# Mutating a minibinder against a DUF192 domain-containing protein

The target was a DUF192 domain-containing protein from the Terrabacteria group.

Target sequence: MKATNFTRKTVLAQQVRTAFSFAERLVGLICTADFRTGMGLLLVPCSSIHTWFMRYPIDVIFLDRDDRVLKVAHSVPPFRLGPVVRGATKALELPAGVCRATGTEIDDVIEFTFEE

Starting binder sequence: PAFLKNEKKAFIKFLQSIVDELKESADPNNPKLIKVAKEMKEIVDEFAKDDENDDLSWTIKMLKKILEKLKESENKELYEVFKLMLKKLEAMQ

Computed backbone of the complex, before any changes:
């Protein structure tokens, strides 16, 4: 699955995995040793994230049900519990720096497409 | 690396958030998940009272108690996640 910032016409990630179950969402990126540019993890449902046991910082985009950006958290360090983001139904986790490099901001619309 | 006092408090809050999500996602027709959430809350609250011990071995002890309850409750999915977290903490010793 590919994630793009439709508003800014930039690519966020070419390979986005999804985590739907409670266990998948709780594990997150704990077992991902190599989280590089082009990769992403989409947590559904999600209104807050954690970075416990992670080895690197990440960027996090919180989305409403229409895939509109509610909040961008830049370079969230390991071993943190993020706040609950009101109205968020999804969280897109990206390598640190991606949101800044793509200019992604609140109210942008994110588009998810399947390998086309 | 040493497990700092502020990281203990933050980890307690993290576990409390897990308990809260388990309670909110619990199917009223699935009492096992509700029971697990209550047992986890009791363990976390007990360990949160000990303000003086903030080393890594104390946090590992708490996770081991949680794992025992998860094993007894037969919640394999959560058991494996907490087992992973325990292994990660033990690697930090």
């Amino acid at each position: 699955m590919k994630a793009t910032n439709f508003t800014r016409k930039t690519v966020l990630a070419q390979q986005v995995r999804t985590a739907f179950s409670f266990a998948e969402r709780l594990v997150g990126l704990i077992c991902t040793a190599d989280f590089r540019t082009g990769m992403g993890l989409l947590l559904v449902p999600c209104s807050s994230i954690h970075t416990w046991f992670m080895r690197y910082p990440i960027d996090v985009i919180f989305l409403d049900r229409d895939d509109r950006v509610l909040k961008v958290a830049h370079s969230v360090p390991p071993f943190r519990l993020g706040p609950v983001v009101r109205g968020a139904t999804k969280a897109l986790e990206l390598p640190a720096g991606v949101c800044r490099a793509t200019g992604t901001e609140i109210d942008d619309v994110i588009e998810f497409t399947f390998e086309e | 690396p040493a497990f700092l006092k502020n990281e203990k408090k933050a980890f307690i809050k993290f576990l409390q958030s897990i308990v809260d999500e388990l309670k909110e996602s619990a199917d009223p027709n699935n009492p096992k998940l509700i029971k697990v959430a209550k047992e986890m809350k009791e363990i976390v609250d007990e360990f949160a009272k000990d303000d003086e011990n903030d080393d890594l071995s104390w946090t590992i002890k708490m996770l081991k108690k949680i794992l025992e309850k998860l094993k007894e409750s037969e919640n394999k999915e959560l058991y494996e996640v907490f087992k992973l977290m325990l292994k990660k903490l033990e690697a930090m010793q």

All structures and binding outcomes described here were computed, and none was measured.

Candidate 1. The binder mutations L22I and V81E were made in the starting design, the first parent sequence. L22 had rested against target F22, and V81 against target A23, L26 and V27. The candidate underperformed by a wide margin in silico, with no reliable binding pose. Burying a carboxylate among nonpolar side chains was probably costly, although the altered branching at position 22 may also have contributed.

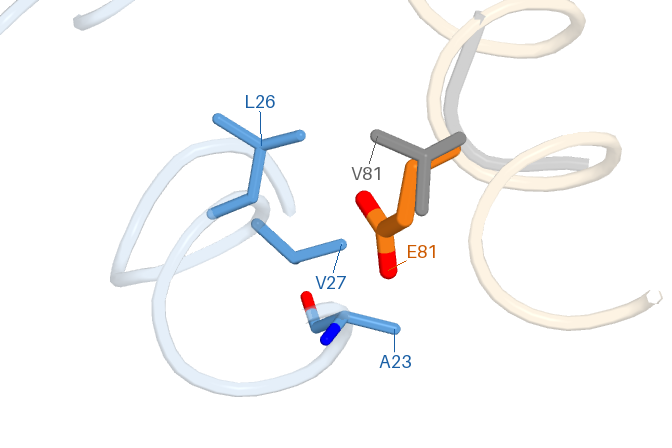
V81E, overlaid on the parent's pose beside target A23, L26 and V27, with the old side chain in gray, the new one in orange and target residues in blue. Only one of the repeated predictions is pictured each time, with dashes for its possible hydrogen bonds; only those that persist from model to model count as bonds in the text.

Candidate 2. F14V and M85W replaced binder F14, which had lain against target L26, H50 and W52, and binder M85, which had touched target F53. In silico the pair underperformed the parent sequence, and its placement on the target was uncertain. Valine cannot cover the surface that an aromatic ring does, and tryptophan may have been too bulky for position 85.

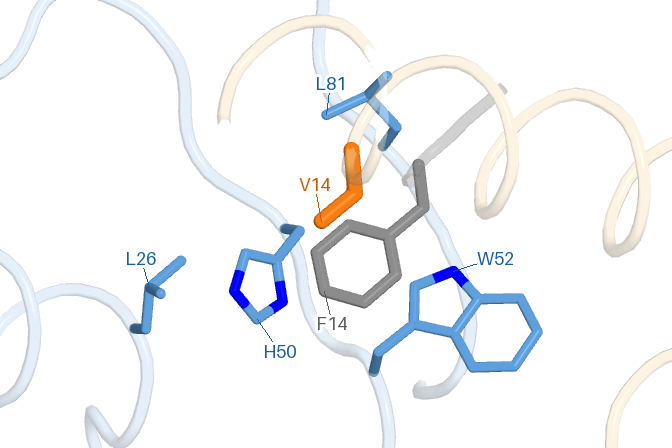
F14V with target L26, H50, W52 and L81.

Candidate 3. W58D changed a residue in the binder's third helix that had no consistent target contact, while L78V shortened one in the fourth helix that touched target F22. This candidate outperformed the parent sequence in silico and replaced it. V78 still met target F22, D58 stayed clear of the interface, and binder I18 lost its contact with target F22. These contacts did not explain the gain, and neither mutation could be credited alone.

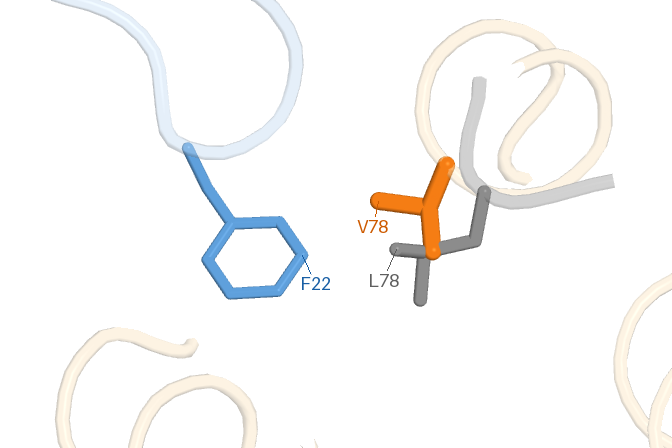
L78V next to target F22.

Candidate 4. F11L and F14D exchanged neighboring aromatic residues on the binder's first helix. F11 had contacted target W52 and F53, and F14 target L26, H50 and W52. The result underperformed severely in silico, leaving no dependable model of the complex. Both rings were gone and a charge faced a largely hydrophobic patch, which probably made shedding water there less favorable.

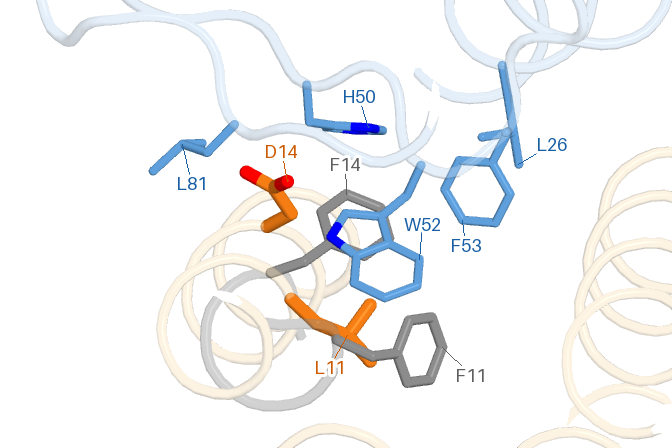
F14D and F11L with target L26, H50, W52, F53 and L81.

Candidate 5. F11V and F14A placed small nonpolar side chains at the same binder positions, where the phenylalanines had together covered target L26, H50, W52 and F53. The candidate greatly underperformed in silico and could not be positioned with confidence. Since no charge had been added, the loss suggested that this patch needed side-chain size or aromatic shape as well as hydrophobicity.

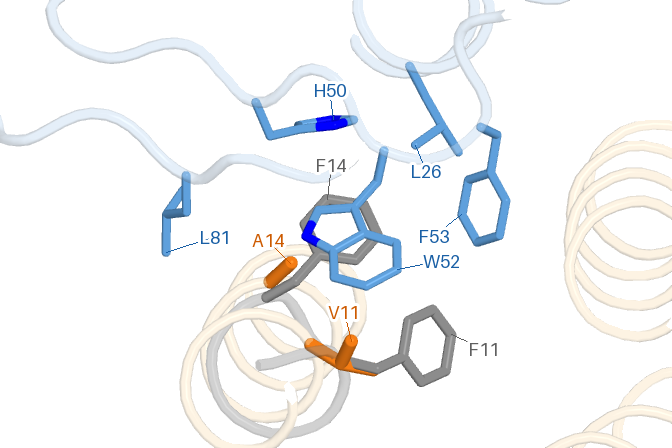
F14A and F11V with target L26, H50, W52, F53 and L81.

Candidate 6. E77V and K88W altered the binder's fourth helix. In the parent sequence, E77 had hydrogen-bonded to target S21 and touched target A23, while K88 had lain against target F53. In silico, this combination underperformed heavily, and no convincing pose emerged. Valine could not accept the hydrogen bond, and a rigid indole may have fitted less readily than lysine's flexible chain.

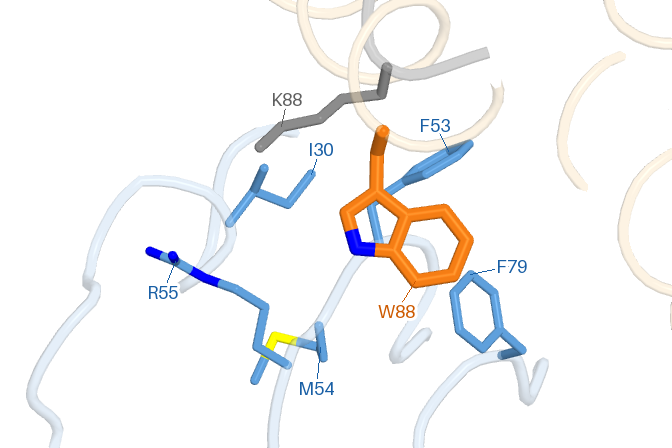
K88W with target I30, F53, M54, R55 and F79.

Candidate 7. I18K and E77W replaced binder I18, a neighbor of target L26, and binder E77, the partner of target S21 and A23. The candidate underperformed the parent sequence by far in silico, with its binding geometry unresolved. Lysine likely brought a charge into a nonpolar contact, while tryptophan removed the carboxylate that had engaged the target's serine.

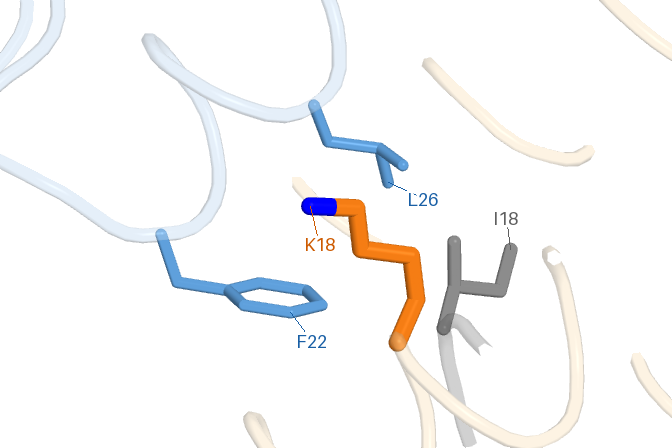
I18K beside target F22 and L26.

Candidate 8. L22I was paired with V81P, at binder positions that had contacted target F22 and target A23, L26 and V27, respectively. The pair underperformed markedly in silico and gave no trustworthy pose. Proline lacks the backbone amide hydrogen that a helix uses, so it may have distorted the fourth helix. L22I, shared with candidate 1, remained a possible cause of both losses.

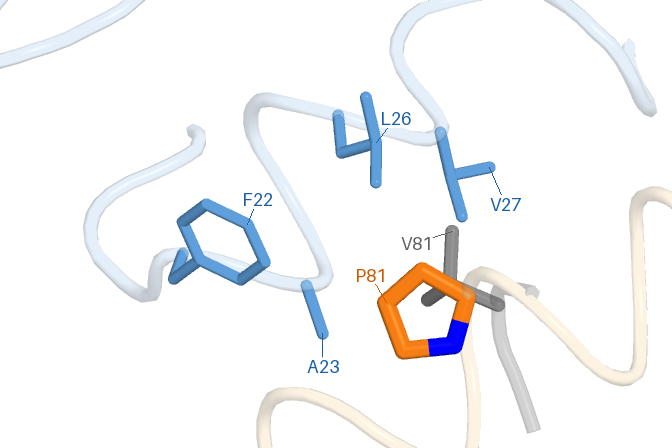
V81P with target F22, A23, L26 and V27.

Candidate 9. L22G removed the binder side chain that had met target F22, and K23M changed the adjacent binder residue, which had no persistent target contact. In silico the candidate fell far short, underperforming the parent sequence without a credible binding arrangement. Glycine was the likelier cause, since it both gives up nonpolar contact and tends to destabilize helices.

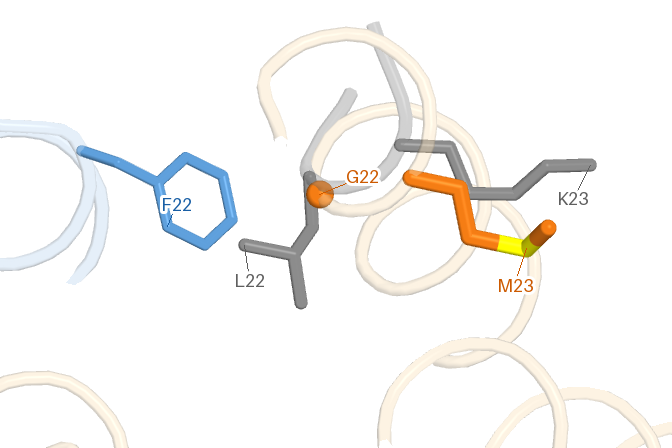
L22G and K23M near target F22.

Candidate 10. E77L and L84R changed binder E77, which had engaged target S21 and A23, and binder L84, which had rested on target C31. These mutations underperformed by a large margin in silico, and the complex was not reliably modelled. Leucine could not preserve the hydrogen bond, and arginine's charged tip was probably ill suited to the nonpolar surroundings of target C31.

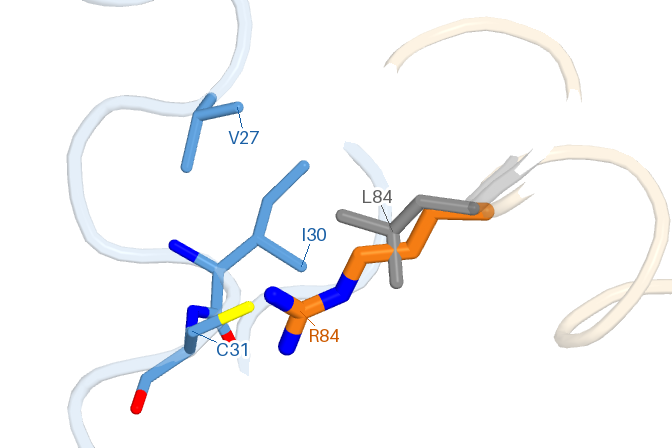
L84R, overlaid on the parent's pose, with target V27, I30 and C31.

Candidate 11. F14L and S25F were made on the binder's first helix, where F14 had covered target L26, H50 and W52, and S25 had only grazed target F22. The candidate underperformed sharply in silico, with no well-defined pose. Even leucine may have been a poor substitute for the flat ring at position 14, though crowding from the new phenylalanine was also possible.

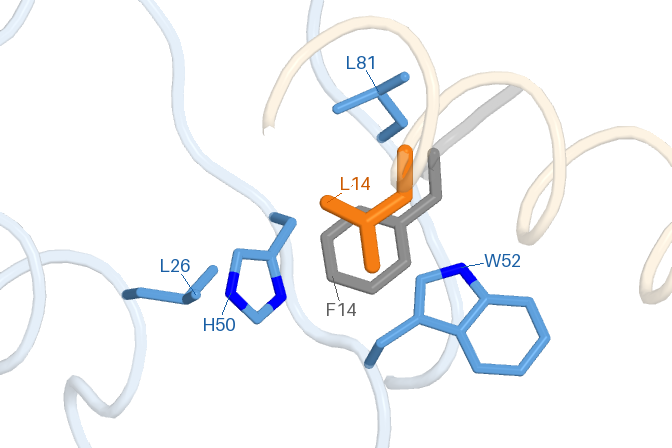
F14L with target L26, H50, W52 and L81.

Candidate 12. I18A and L22G trimmed binder residues one helical turn apart, which had touched target L26 and F22, respectively. In silico this version greatly underperformed the parent sequence, and its position on the target was left in doubt. Removing so much hydrocarbon probably stripped the cover from these target residues and may also have loosened the binder's own fold.

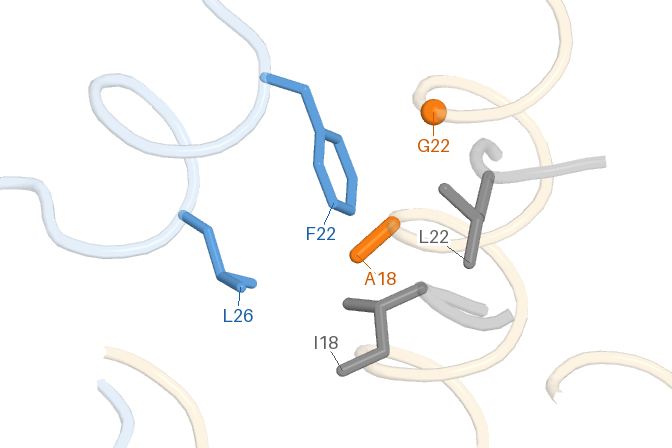
I18A and L22G facing target F22 and L26.

Candidate 13. E21V and K88F exchanged charged binder residues for hydrophobic ones. E21 had touched target F22 and formed a salt bridge with target R25, and K88 had contacted target F53. The candidate underperformed badly in silico and yielded no dependable pose. Valine could not form the salt bridge, a plausible cost, and position 88 may again have accommodated a ring poorly.

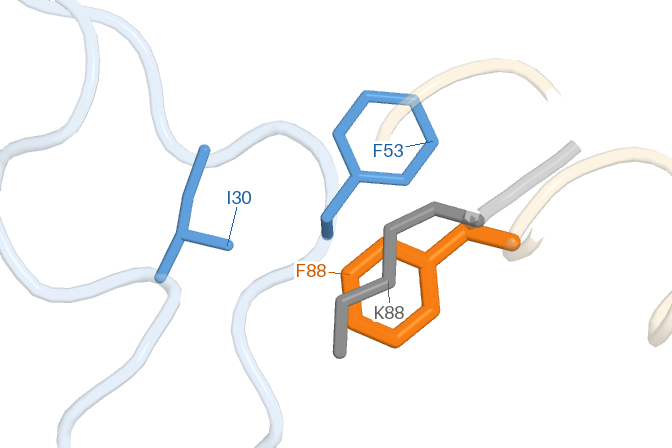
K88F beside target I30 and F53.

Candidate 14. K13Y and E77F introduced aromatic rings at binder K13, which had only brushed target L81, and at binder E77, which had bonded to target S21 and touched target A23. The pair underperformed by a wide margin in silico, with no secure placement. Every hydrophobic replacement of E77 had now accompanied a large loss, suggesting that its polar contact mattered, although each had come with another mutation.

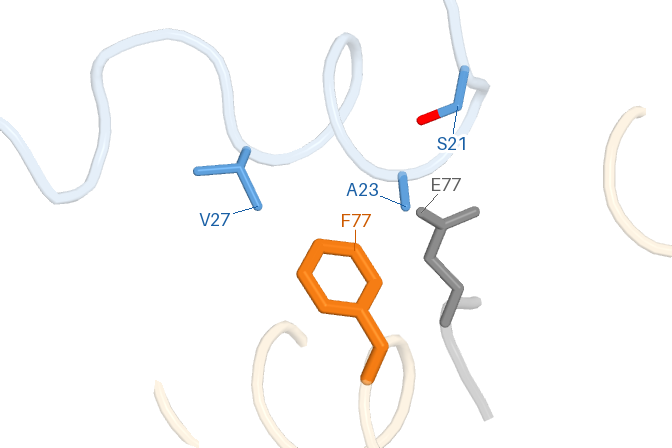
E77F with target S21, A23 and V27.

Candidate 15. A10L enlarged a binder residue that had sat against target W52, and L89G removed a binder side chain that had met target F53. In silico the candidate underperformed severely, and no reliable complex was obtained. Leucine may have overfilled a close approach to the target's tryptophan, while glycine gave up a nonpolar contact and may have frayed the fourth helix.

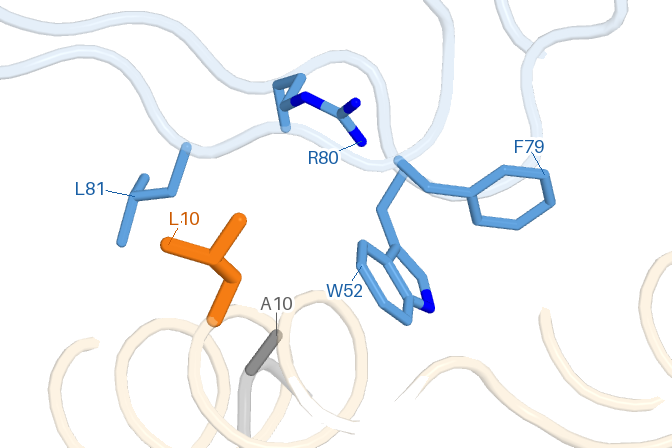
A10L with target W52, F79, R80 and L81.

Candidate 16. E21D shortened the binder's acidic side chain that had met target F22 and R25, and M85I replaced the methionine that had touched target F53. The candidate outperformed the parent sequence in silico, and both mutations were carried forward. D21 kept the contact with target F22 and the salt bridge to target R25, while I85 lay against target L26. Binder S17 gained a contact with target L81, binder S25 a hydrogen bond to target R25, and binder F82 a contact with target F22, but binder L89 lost target F53. Retaining the charge while using more compact side chains may have let the helices settle more closely.

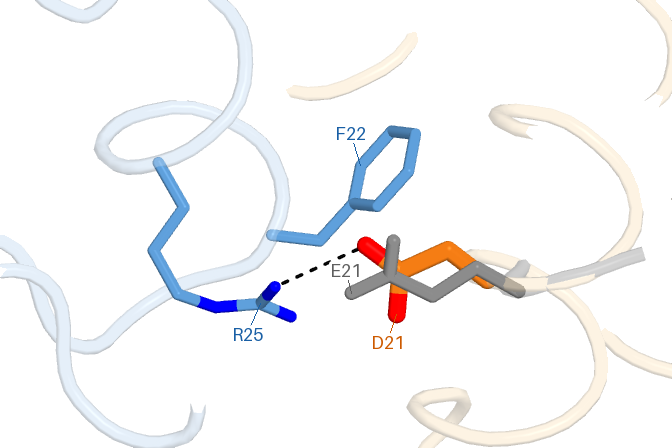
E21D with target F22 and R25.

Candidate 17. L22V and L84T substituted shorter, beta-branched residues for the binder leucines that had touched target F22 and C31, respectively. This candidate underperformed its new parent sequence by far in silico, with no convincing pose. Both replacements have less reach and lower helix propensity than leucine, and threonine adds polarity, so either could have weakened the fit.

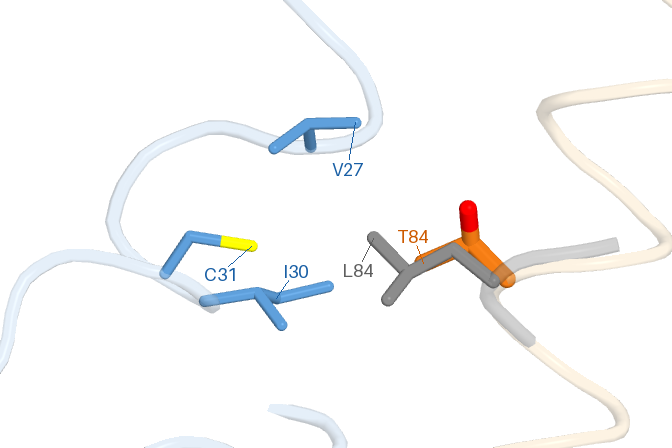
L84T with target V27, I30 and C31.

Candidate 18. E7D changed a binder residue that had barely reached target W52, and V81A reduced one that had contacted target A23, L26 and V27. In silico the candidate outperformed the parent sequence, and both mutations were kept. D7 remained marginal, and A81 retained only the contact with target A23. Binder F82 gained target L26, and binder E77 showed its hydrogen bond to target S21 again, though it also came near the like charge of target E24. Alanine, small, uncharged and helix-favoring, may have permitted a closer approach, but its effect was not separated from that of E7D.

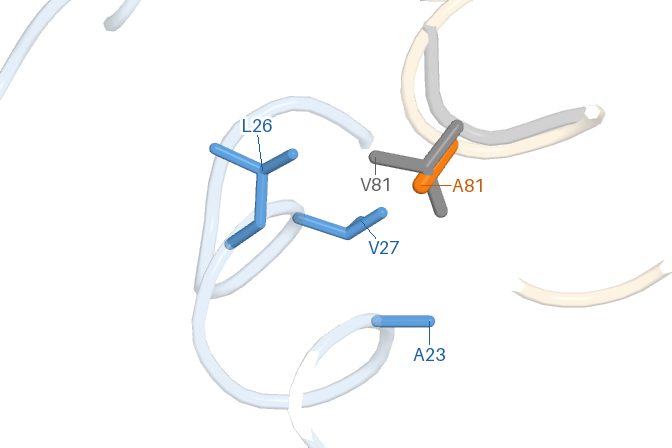
V81A with target A23, L26 and V27.

Candidate 18 was the best design overall. Carrying E7D, E21D, W58D, L78V, V81A and M85I, it far outperformed the starting design in silico, and its interface was predicted with confidence.

Final binder sequence: PAFLKNDKKAFIKFLQSIVDDLKESADPNNPKLIKVAKEMKEIVDEFAKDDENDDLSDTIKMLKKILEKLKESENKEVYEAFKLILKKLEAMQ

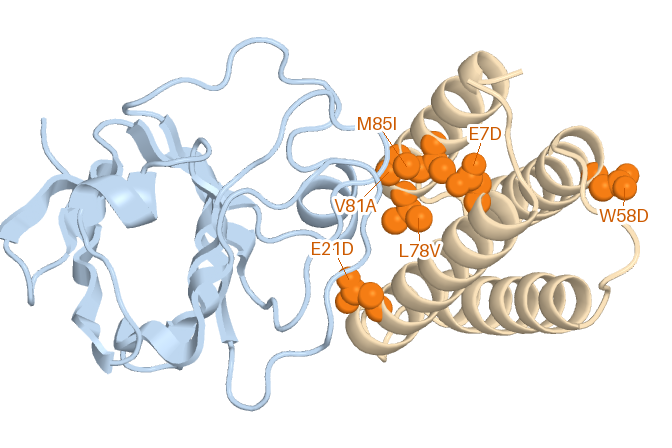
The final complex, with the target in pale blue, the binder in pale orange and the side chains that differ from the start as orange spheres.

The predictions favored a binder whose first and fourth helices covered the target's hydrophobic surface. On the first helix, this meant aromatic F11 and F14 over the target's L26, H50, W52 and F53, with a small A10 beside target W52. Full-sized aliphatic I18 and L22 met target L26 and F22. On the fourth helix, compact V78, A81 and I85 fitted against target F22, A23, L26 and F53, supported by binder F82. Binder L84 covered target V27, I30 and C31, while binder K88, L89 and M92 gathered around target F53.

At the polar margins, the models favored an acid at binder position 21 for target R25, assisted by binder S25, and glutamate at position 77 for target S21. Binder E77 and K88 lay near like charges, target E24 and R55, yet no candidate with a hydrophobic replacement at either position outperformed its parent sequence.

The predictions argued against shrinking the binder's F11, F14, I18 or L22, placing charges in the nonpolar contacts, putting glycine or proline in the contact helices, and adding bulky rings at positions 77, 85 or 88. Because all mutations were tested in pairs, these preferences for individual positions remained inferences.